# Designing an antibody Fv against Csx16

The target is the CRISPR-associated protein Csx16 from Pseudomonadota: MTIWLVTRHPGAIEWVARQGIQWDKHAAHLDPCEITAGDTVIGSLPINLAAEICNRGARYFNLSLNLPAHLRGRELDAATLTACEARLEEYIVKKVNS

The starting Fv, numbered sequentially along each chain: VH: QVQLVQSGAEVKKPGSSVKVSCKASGGTFFGDSFHWVRQAPGQGLEWIGRILPSSGTTNYNQKFKGRATITADKSTSTAYMELSSLRSEDTAVYYCARKHEINPRSAEYWGQGTLVTVSS VL: QIQLTQSPSSLSASVGDRVTITCSASSSNVRLYWYQQKPGKAPKAWIYYAEHRASGVPSRFSGSGSGTDYTLTISSLQPEDFATYYCQQEDREPSTFGGGTKVEIK

This is the structural model for those sequences.
């Protein structure tokens, strides 16, 4: 049972750490073949990858934020993520007809 | 170190309400939730509901929906459970438990329990 | 609502015995926990996610299972292990507990 932090953004890593959350492994990109039942994934996955890890029996926590247009495409530090209402939300994602 | 201290024992009449408090020492962690569980004398454990204090999100066992109200004060790290329209069947020890919603390896803490006796 | 059925409801055993307790779920692949409770005390977290010991739980305790069938095993019963053990699921609301298994001195 492994808790994964999947992000390439240093601000996201710092923000998650500021929440008092500890993880076992960090990866810039998800390899879904490494995910097994009972694992937990924290990140901002594309919906197809979130569905795949949920299908493998993992929990998915999305790093969600309210991103104003003037901040799109910018690297955001942890303070800016907090100002954008960054939060972790659990999702069950399922592909229709899978 | 986290400790959970619950309010003291109560004796109530049928039809009244009770509100039990659960104060956590040692602060509030992100992703922590407070669960309420009861145990009637000589019986097993029964889940009442939970609150996630960071968002105020609550979930209830359908058996208690409409009678149980779970709240939290994030600034004092205190959770509350109020049960209305009390009956003799509600006589039980009421426990609070503090759990980490994301990391199951994080320590789980239980209060000492609060005996609520409902009798006429 | 997921029903958890524990078996046996009670058992008598001697120090040093191997003890096995079962928990059967009405739905497959639940997040399963075990709790130890001594008389007059709050439950203690014992096993999480079917097989992982909580901090401070002796290695003589092991959990296993998948699908609908789960077990708690005590490889060599000690005097401090006489207690009631509950399984719990938190996969689907409401969270539910098994009926408990009381382990008593023979």
């Amino acid at each position: 049972m492994t808790i994964w932090l999947v992000t390439r953004h240093p601000g996201a890593i710092e923000w998650v750490a500021r929440q008092g959350i500890q993880w076992d492994k960090h990866a810039a990109h998800l390899d879904p073949c490494e995910i097994t039942a009972g694992d937990t994934v924290i990140g901002s996955l594309p919906i197809n990858l979130a569905a795949e890890i949920c299908n493998r029996g993992a929990r998915y926590f999305n790093l969600s934020l309210n991103l104003p247009a003037h901040l799109r495409g910018r690297e955001l530090d942890a303070a800016t993520l907090t100002a954008c209402e960054a939060r972790l939300e659990e999702y069950i994602v399922k592909k229709v007809n899978s | 170190q986290v400790q959970l201290v619950q309010s003291g024992a109560e004796v109530k009449k049928p039809g009244s309400s009770v509100k039990v408090s659960c104060k956590a020492s040692g602060g509030t962690f992100f992703g922590d939730s407070f669960h309420w569980v009861r145990q009637a004398p000589g019986q097993g454990l029964e889940w009442i509901g939970r609150i996630l204090p960071s968002s105020g999100t609550t979930n209830y066992n359908q058996k208690f929906k409409g009678r149980a109200t779970i709240t939290a004060d994030k600034s004092t790290s205190t959770a509350y459970m109020e049960l209305s329209s009390l009956r003799s069947e509600d006589t039980a020890v009421y426990y609070c438990a503090r759990k980490h919603e994301i990391n199951p390896r994080s320590a789980e803490y239980w209060g000492q329990g609060t005996l609520v006796t409902v009798s006429s | 609502q997921i029903q958890l059925t524990q078996s046996p409801s009670s058992l008598s055993a001697s120090v040093g015995d191997r003890v096995t307790i079962t928990c059967s779920a009405s739905s497959s692949n639940v997040r399963l926990y075990w709790y130890q409770q001594k008389p007059g005390k709050a439950p203690k977290a014992w096993i999480y996610y079917a097989e992982h010991r909580a901090s401070g739980v002796p290695s003589r305790f092991s959990g296993s299972g998948s699908g609908t069938d789960y077990t708690l095993t005590i490889s060599s019963l000690q005097p401090e292990d006489f207690a009631t053990y509950y399984c719990q699921q938190e996969d689907r609301e409401p969270s539910t507990f098994g009926g408990g298994t009381k382990v008593e001195i023979k």

All structures and binding effects described here come from computation rather than measurement.

## The VH loops and their VL neighbours

VH Gly31 has no steady contact with the target. Does VH G31Y do anything to binding at all?

Result: Yes, it is predicted to strengthen it. Tyr31 lies against target Gln19, Ile21 and Leu88 and hydrogen-bonds to the Leu88 backbone. The ring probably covers a partly hydrophobic surface that glycine cannot reach. This mutant becomes the parent sequence, the design on which further replacements are made.

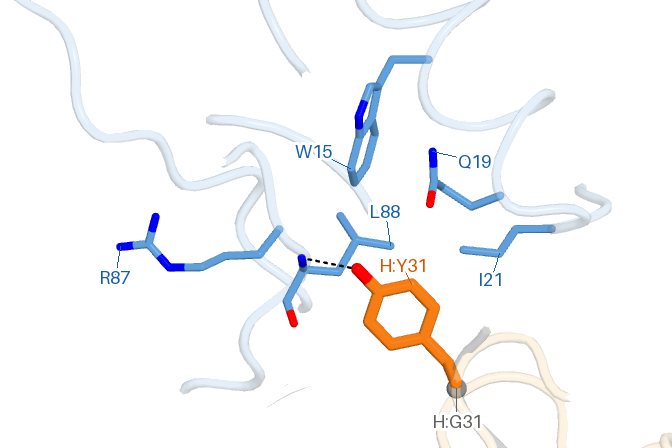
VH G31Y near target Gln19, Ile21 and Leu88, with the old residue in gray, the new one in orange and the target in blue. Dashes in these pictures mark polar contacts in a single prediction; some don't hold up in repeat predictions, and the text doesn't count them.

VH Phe30 now only grazes target Gln19, VH Asn103 rests on target Ile3, and VH Ser54 and VL Pro94 make no lasting contact. What is the expected effect of VH F30T + VH S54Y + VH N103D + VL P94L?

Result: It is expected to enhance binding, and all four replacements are kept. VH Tyr54 brushes target Leu88, Glu89 and Glu90, VH Asp103 stays on Ile3, and the other two have no steady partner. These small changes do not reveal the source of the gain.

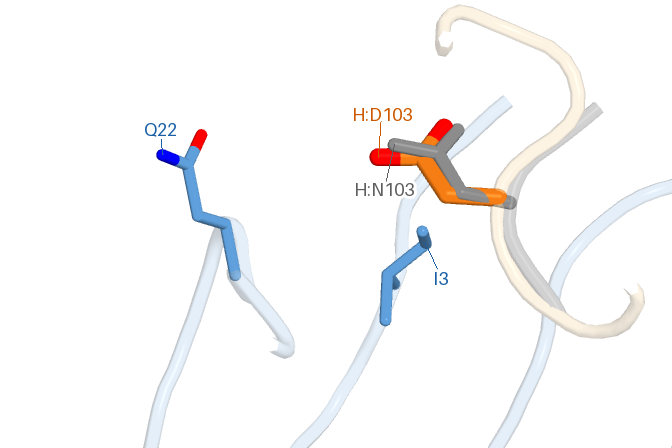
VH N103D beside target Ile3 and Gln22.

## CDR-H3 and CDR-L3

VH Arg105 lies across target Met1 and Ile3 and forms a salt bridge with Asp24, while VL Arg92 touches target Ile92. Does VH R105L + VL R92N help or hurt?

Result: It hurts predicted binding badly, and the parent sequence stays. The mutant cannot be placed reliably on the target, so its contacts are unknown. Leucine cannot form the salt bridge, a plausible cause, though the VL change may contribute.

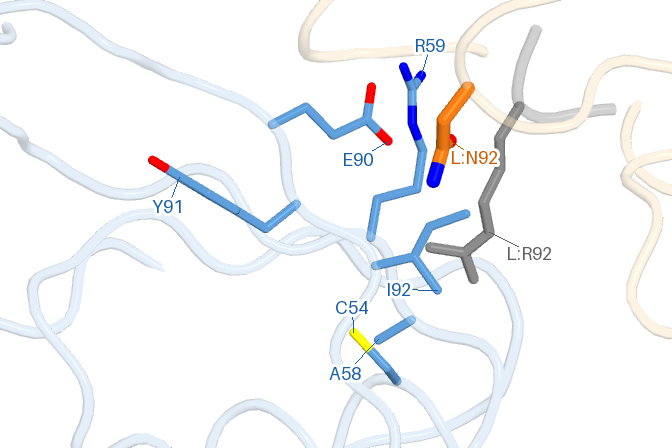
VL R92N with target Arg59, Glu90 and Ile92.

VH Glu101 meets target Arg59 through a salt bridge and a backbone hydrogen bond, touches Phe61, and sits near the similarly charged Glu90. VL Arg92 still touches target Ile92. Does VH E101L + VL R92G change binding at all?

Result: Yes, modelled binding strengthens, and this becomes the parent sequence. VH Leu101 keeps the hydrogen bond and the Phe61 contact, VH Ile102 gains a backbone hydrogen bond to Arg59, and VL Gly92 lets go of Ile92. Removing the repulsion and setting a hydrophobic side chain beside Phe61 may outweigh the lost salt bridge, but neither replacement is tested alone.

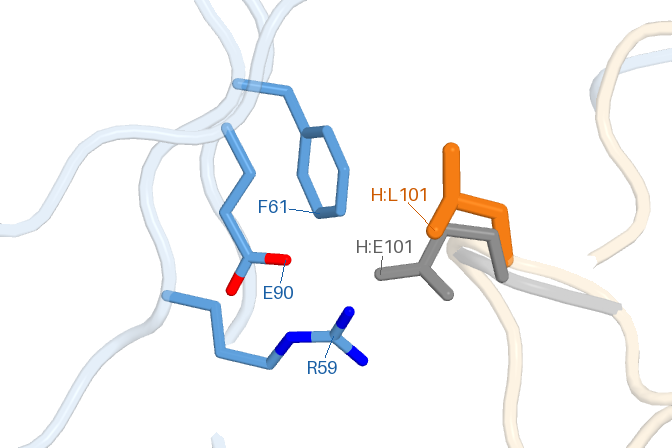
VH E101L among target Arg59, Phe61 and Glu90.

VH Thr57 has no steady partner, VH Leu101 contacts target Arg59 and Phe61, and VH Asp103 touches target Ile3. What should we expect from VH T57D + VH L101I + VH D103E?

Result: Essentially no effect on predicted binding, so the parent sequence stands. VH Glu103 stays on Ile3, while VH Ile101 keeps its hydrogen bond but leaves Phe61. VH Tyr31 loses target Leu88, VH Ile102 loses its bond to Arg59, and VL His52 gains target Met1. The contacts do not explain why these losses cost so little.

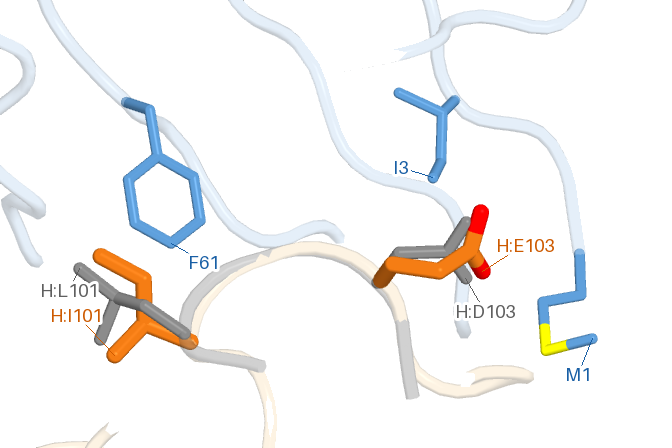
VH L101I + VH D103E with target Met1, Ile3 and Phe61.

VL Asp91 just skims target Ile92, and neither VH Thr57 nor VL Glu93 holds a contact. Does VH T57D + VL D91Y + VL E93G help or hurt?

Result: It helps predicted binding, and all three replacements join the parent sequence. VL Tyr91 settles against Ile92, the other two remain without partners, and VH Ile102 loses its backbone bond to target Arg59. An aromatic ring should suit isoleucine better than a carboxylate does, although its contribution is not isolated.

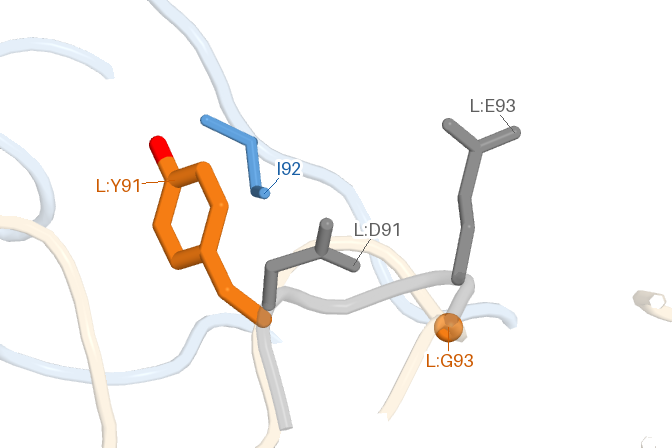
VL D91Y + VL E93G near target Ile92.

## Around the target's Leu88, Asp24 and Ile92

VH Tyr31 contacts target Gln19, Ile21 and Leu88, VH Ile102 touches target Ile21 and Phe61, and VL Tyr91 rests on target Ile92. Does VH Y31F + VH I102V + VL Y91W do anything to binding?

Result: Yes, it is predicted to weaken it, and the mutant is dropped. VH Phe31 retains only Gln19, VH Val102 touches target Ile3 and Phe61, and VL Trp91 stays on Ile92. Phenylalanine lacks the hydroxyl that probably anchors tyrosine to the Leu88 backbone, which may account for part of the loss.

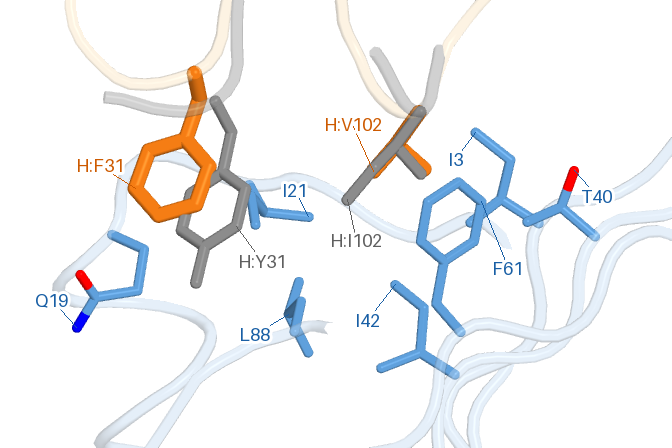
VH Y31F + VH I102V with target Ile3, Gln19, Ile21, Phe61 and Leu88.

VH Tyr54 now leans on target Arg87, and VH Arg105 spans target Met1, Ile3 and Asp24. What is the expected effect of VH Y54E + VH R105Y?

Result: It is expected to diminish binding greatly, so neither replacement is kept. No trustworthy bound arrangement emerges. Tyrosine offers bulk but no positive charge for Asp24, which again casts suspicion on removing the arginine.

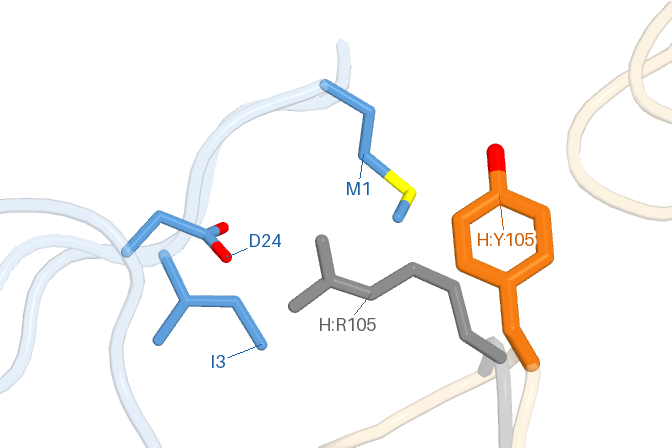
VH R105Y overlaid on the parent's pose, with target Met1, Ile3 and Asp24.

VH Leu101 sits against target Arg59 and Phe61, while VH Arg105 pairs with target Asp24. Does VH L101Q + VH R105L help or hurt?

Result: It hurts severely in the prediction, and the parent sequence stays. VH Gln101 preserves leucine's contacts, but VH Leu105 reaches only target Met1. VH Tyr31 loses target Ile21 and its bond to Leu88, and VL Tyr49 loses its hydrogen bond to Arg59. Losing the salt bridge may loosen the wider interface.

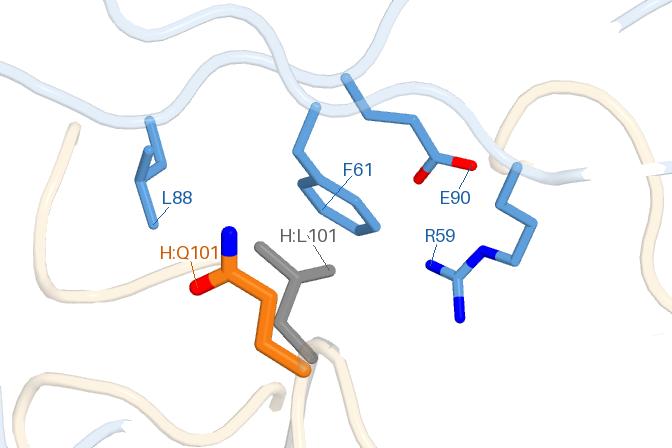
VH L101Q with target Arg59, Phe61, Leu88 and Glu90.

VH Tyr31 covers target Gln19, Ile21 and Leu88, VH Tyr54 meets target Arg87, and VL Tyr91 meets target Ile92. Does VH Y31V + VH Y54H + VL Y91V affect binding at all?

Result: Yes, computed binding weakens, and the mutant is set aside. VH Val31 keeps only Gln19, VH His54 grazes target Ala86 and Arg87, and VL Val91 loses its hold, though VH Ile102 picks up target Ile42. The smaller side chains probably fall short of surfaces the tyrosines reach.

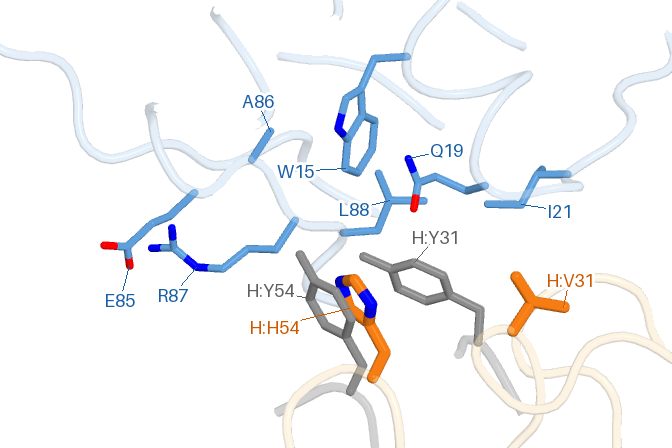
VH Y31V + VH Y54H with target Gln19, Ile21, Ala86, Arg87 and Leu88.

VH Tyr31 bonds to the target Leu88 backbone, and VH Ser106 has no steady contact. VL Arg31 lies against target Arg59 despite their like charges, and VL Gly92 skims target Ile92. What should we expect from VH Y31N + VH S106T + VL R31Y + VL G92F?

Result: A large drop in predicted binding, so nothing carries forward. VH Asn31 makes only a hydrogen bond to the target Gln19 backbone, and VH Thr106 stays free. VL Tyr31 touches Arg59 and VL Phe92 touches Ile92. VH Ile102 gains target Ile42, while VH Leu101 loses its bond to Arg59. The missing ring at VH 31 is one likely cause among several.

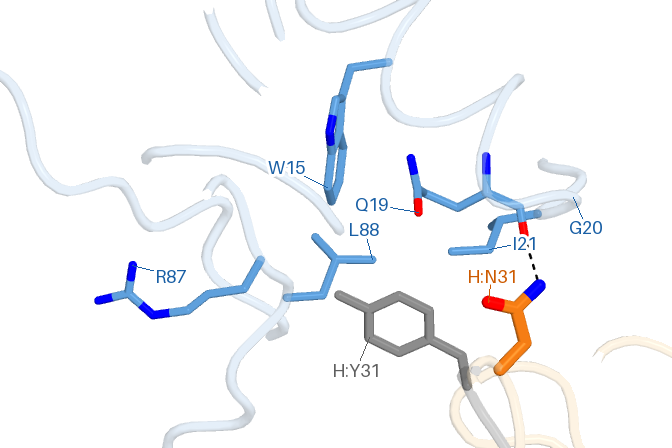
VH Y31N near target Gln19, Ile21 and Leu88.

VH Asp103 rests on target Ile3, and VL Gly92 lightly brushes target Ile92. Does VH D103N + VL G92Y help or hurt?

Result: It hurts modelled binding a great deal and is discarded. VH Asn103 keeps Ile3, and VL His52 gains target Met1. VL Tyr92 takes up Ile92 while VL Tyr91 loses it. The new ring may displace its neighbour, but the lost charge at VH 103 could also matter.

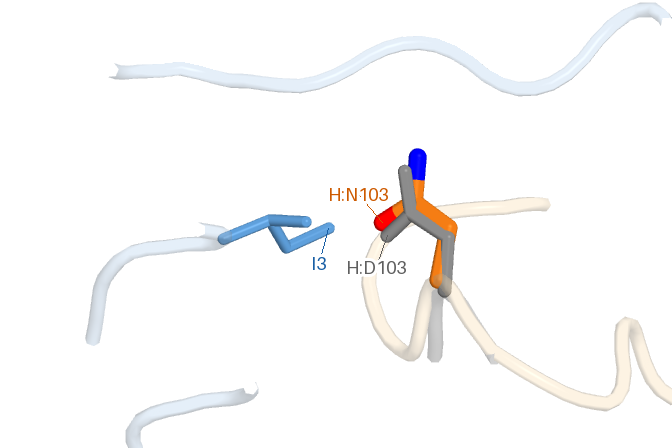
VH D103N beside target Ile3.

VH Arg105 combines contact with target Met1 and Ile3 with its salt bridge to Asp24. Does VH R105I alone do anything to binding?

Result: Yes, it sharply weakens predicted binding, and the arginine stays. VH Ile105 touches only Met1. Elsewhere, VH Tyr31 loses target Ile21, VH Pro104 loses Met1, and VL Tyr49 loses target Gly38. This single replacement isolates the position and, in line with the leucine and tyrosine mutants, suggests that arginine's charge and reach steady the complex.

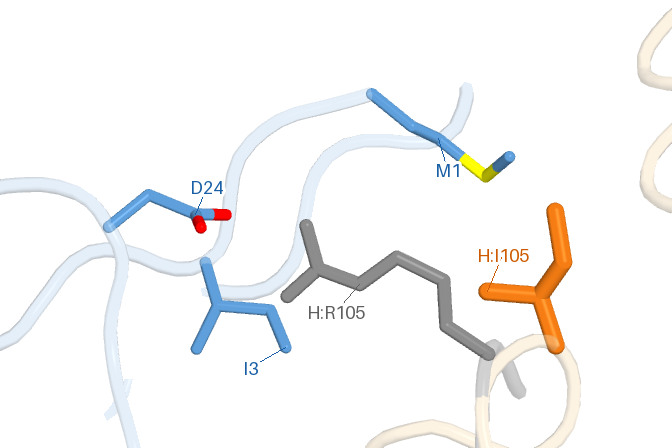
VH R105I with target Met1, Ile3 and Asp24.

## Around the target's Arg59 and Met1

VH Leu101 contacts target Arg59 and Phe61, and VH Tyr31 contacts target Gln19, Ile21 and Leu88. What is the expected effect of VH Y31W + VH L101H?

Result: No appreciable effect is expected, and the parent sequence is retained. VH His101 keeps leucine's contacts. VH Trp31 covers Ile21 and Leu88 and hydrogen-bonds to the Gln19 backbone. Like tyrosine, tryptophan combines a large ring with a hydrogen-bond donor, which may be why it is tolerated.

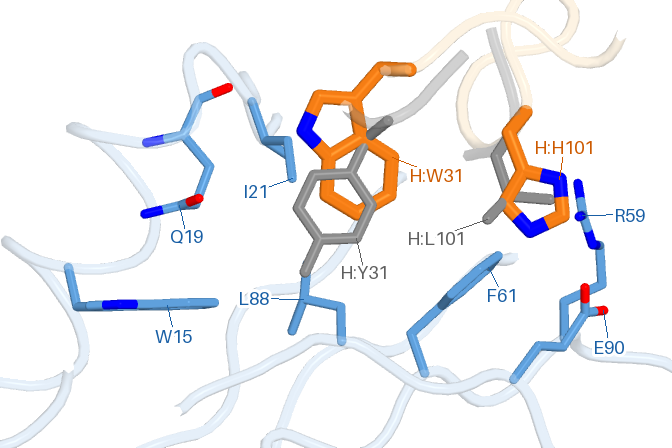
VH Y31W + VH L101H with target Gln19, Ile21, Arg59, Phe61 and Leu88.

VH Tyr54 touches target Arg87, and VL Arg31 holds its positive charge close to target Arg59. Does VH Y54E + VL R31E help or hurt?

Result: Neither, by prediction, so the parent sequence stands. VL Glu31 forms a salt bridge with Arg59 but also sits near the negative target Glu90, while VH Glu54 has no steady contact. The new attraction may be offset by the repulsion and the lost packing.

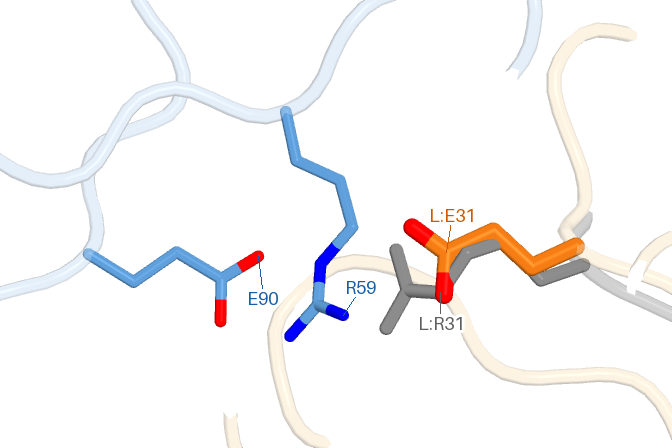
VL R31E with target Arg59 and Glu90.

VL Arg31 lies on target Arg59, whereas VH Ser33, VH Leu52 and VL Leu94 make no lasting contact. What should we expect from VH S33A + VH L52I + VL R31Y + VL L94P?

Result: Binding is expected to diminish greatly, and the mutant is dropped. VL Tyr31 rests on Arg59 and hydrogen-bonds to the target Ala58 backbone, and the others remain without partners. The contacts do not explain the loss. Both mutants carrying VL R31Y fare badly, but each includes other replacements.

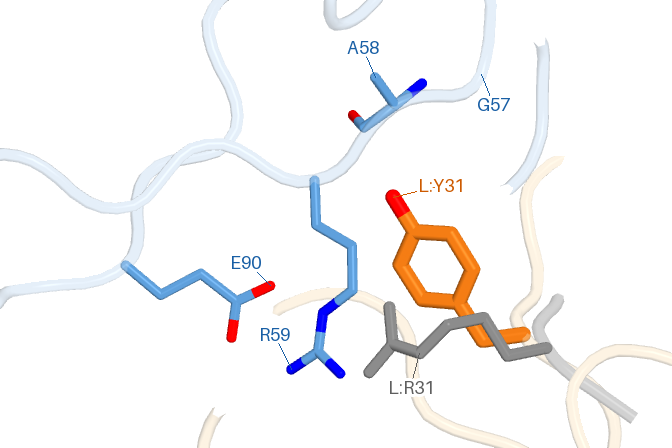
VL R31Y near target Ala58, Arg59 and Glu90.

The framework residue VL Tyr48 lies against target Met1. Does VL Y48W do anything to binding at all?

Result: Not really, it is predicted to be neutral, and tyrosine stays. VL Trp48 also touches Met1, so either ring seems to give the methionine enough surface.

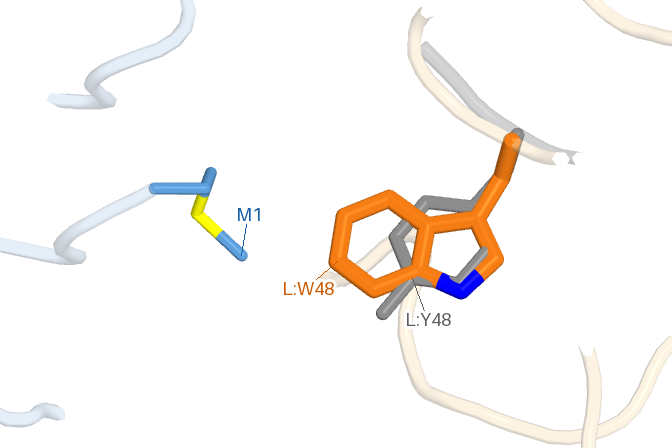
VL Y48W beside target Met1.

VH Leu101 contacts target Arg59 and Phe61, while VH His100, VL Val30 and VL Leu94 have no steady partners. Does VH H100N + VH L101I + VL V30T + VL L94S help or hurt?

Result: Neither, as computed binding is about the same, and the parent sequence is unchanged. VH Ile101 keeps both the backbone bond and Phe61, and the other three gain no contacts. The preserved interface probably explains the tolerance.

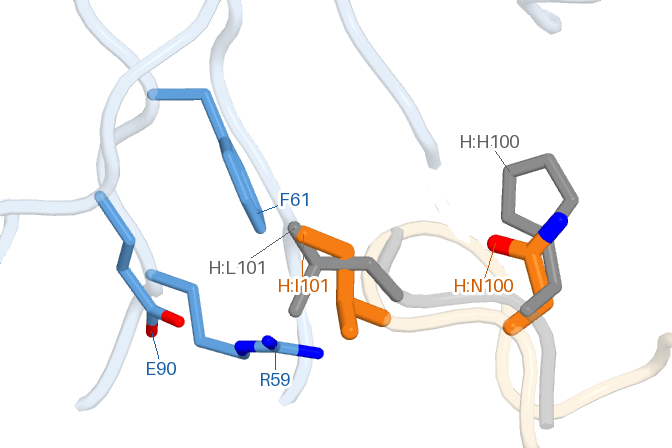
VH H100N + VH L101I with target Arg59, Phe61 and Glu90.

## The whole interface

The best design carries VH F30T + G31Y + S54Y + T57D + E101L + N103D and VL D91Y + R92G + E93G + P94L. It is predicted to bind far better than the starting Fv, and its interface is modelled with confidence.

Its sequence: VH: QVQLVQSGAEVKKPGSSVKVSCKASGGTFTYDSFHWVRQAPGQGLEWIGRILPYSGDTNYNQKFKGRATITADKSTSTAYMELSSLRSEDTAVYYCARKHLIDPRSAEYWGQGTLVTVSS VL: QIQLTQSPSSLSASVGDRVTITCSASSSNVRLYWYQQKPGKAPKAWIYYAEHRASGVPSRFSGSGSGTDYTLTISSLQPEDFATYYCQQEYGGLSTFGGGTKVEIK

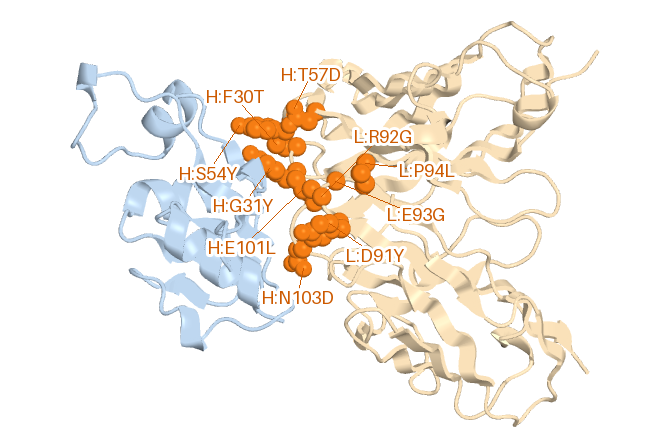
The final complex, with the target in pale blue, the binder in pale orange and side chains that differ from the start as orange spheres.

The predictions most clearly favor arginine at VH 105, reaching over target Met1 and Ile3 to pair with Asp24. At VH 31 they favor a large ring that can also hydrogen-bond to the target backbone around Gln19, Ile21 and Leu88. Tyrosine helps on its own, and tryptophan appears acceptable.

At VH 101, leucine, isoleucine and histidine all seem compatible with the backbone bond to target Arg59, while VH Ile102 covers target Ile21 and Phe61. VL Tyr48 and Tyr49 supply aromatic surface for target Met1. With less certainty, since the replacements come in groups, the predictions favor VL Tyr91 against target Ile92, with a small neighbour at VL 92.

They argue against an uncharged residue at VH 105 and, more tentatively, against a small side chain or phenylalanine at VH 31, an aromatic ring at VL 92, and tyrosine at VL 31. An acidic partner for target Arg59 shows no clear predicted benefit, probably because target Glu90 lies close enough to repel it.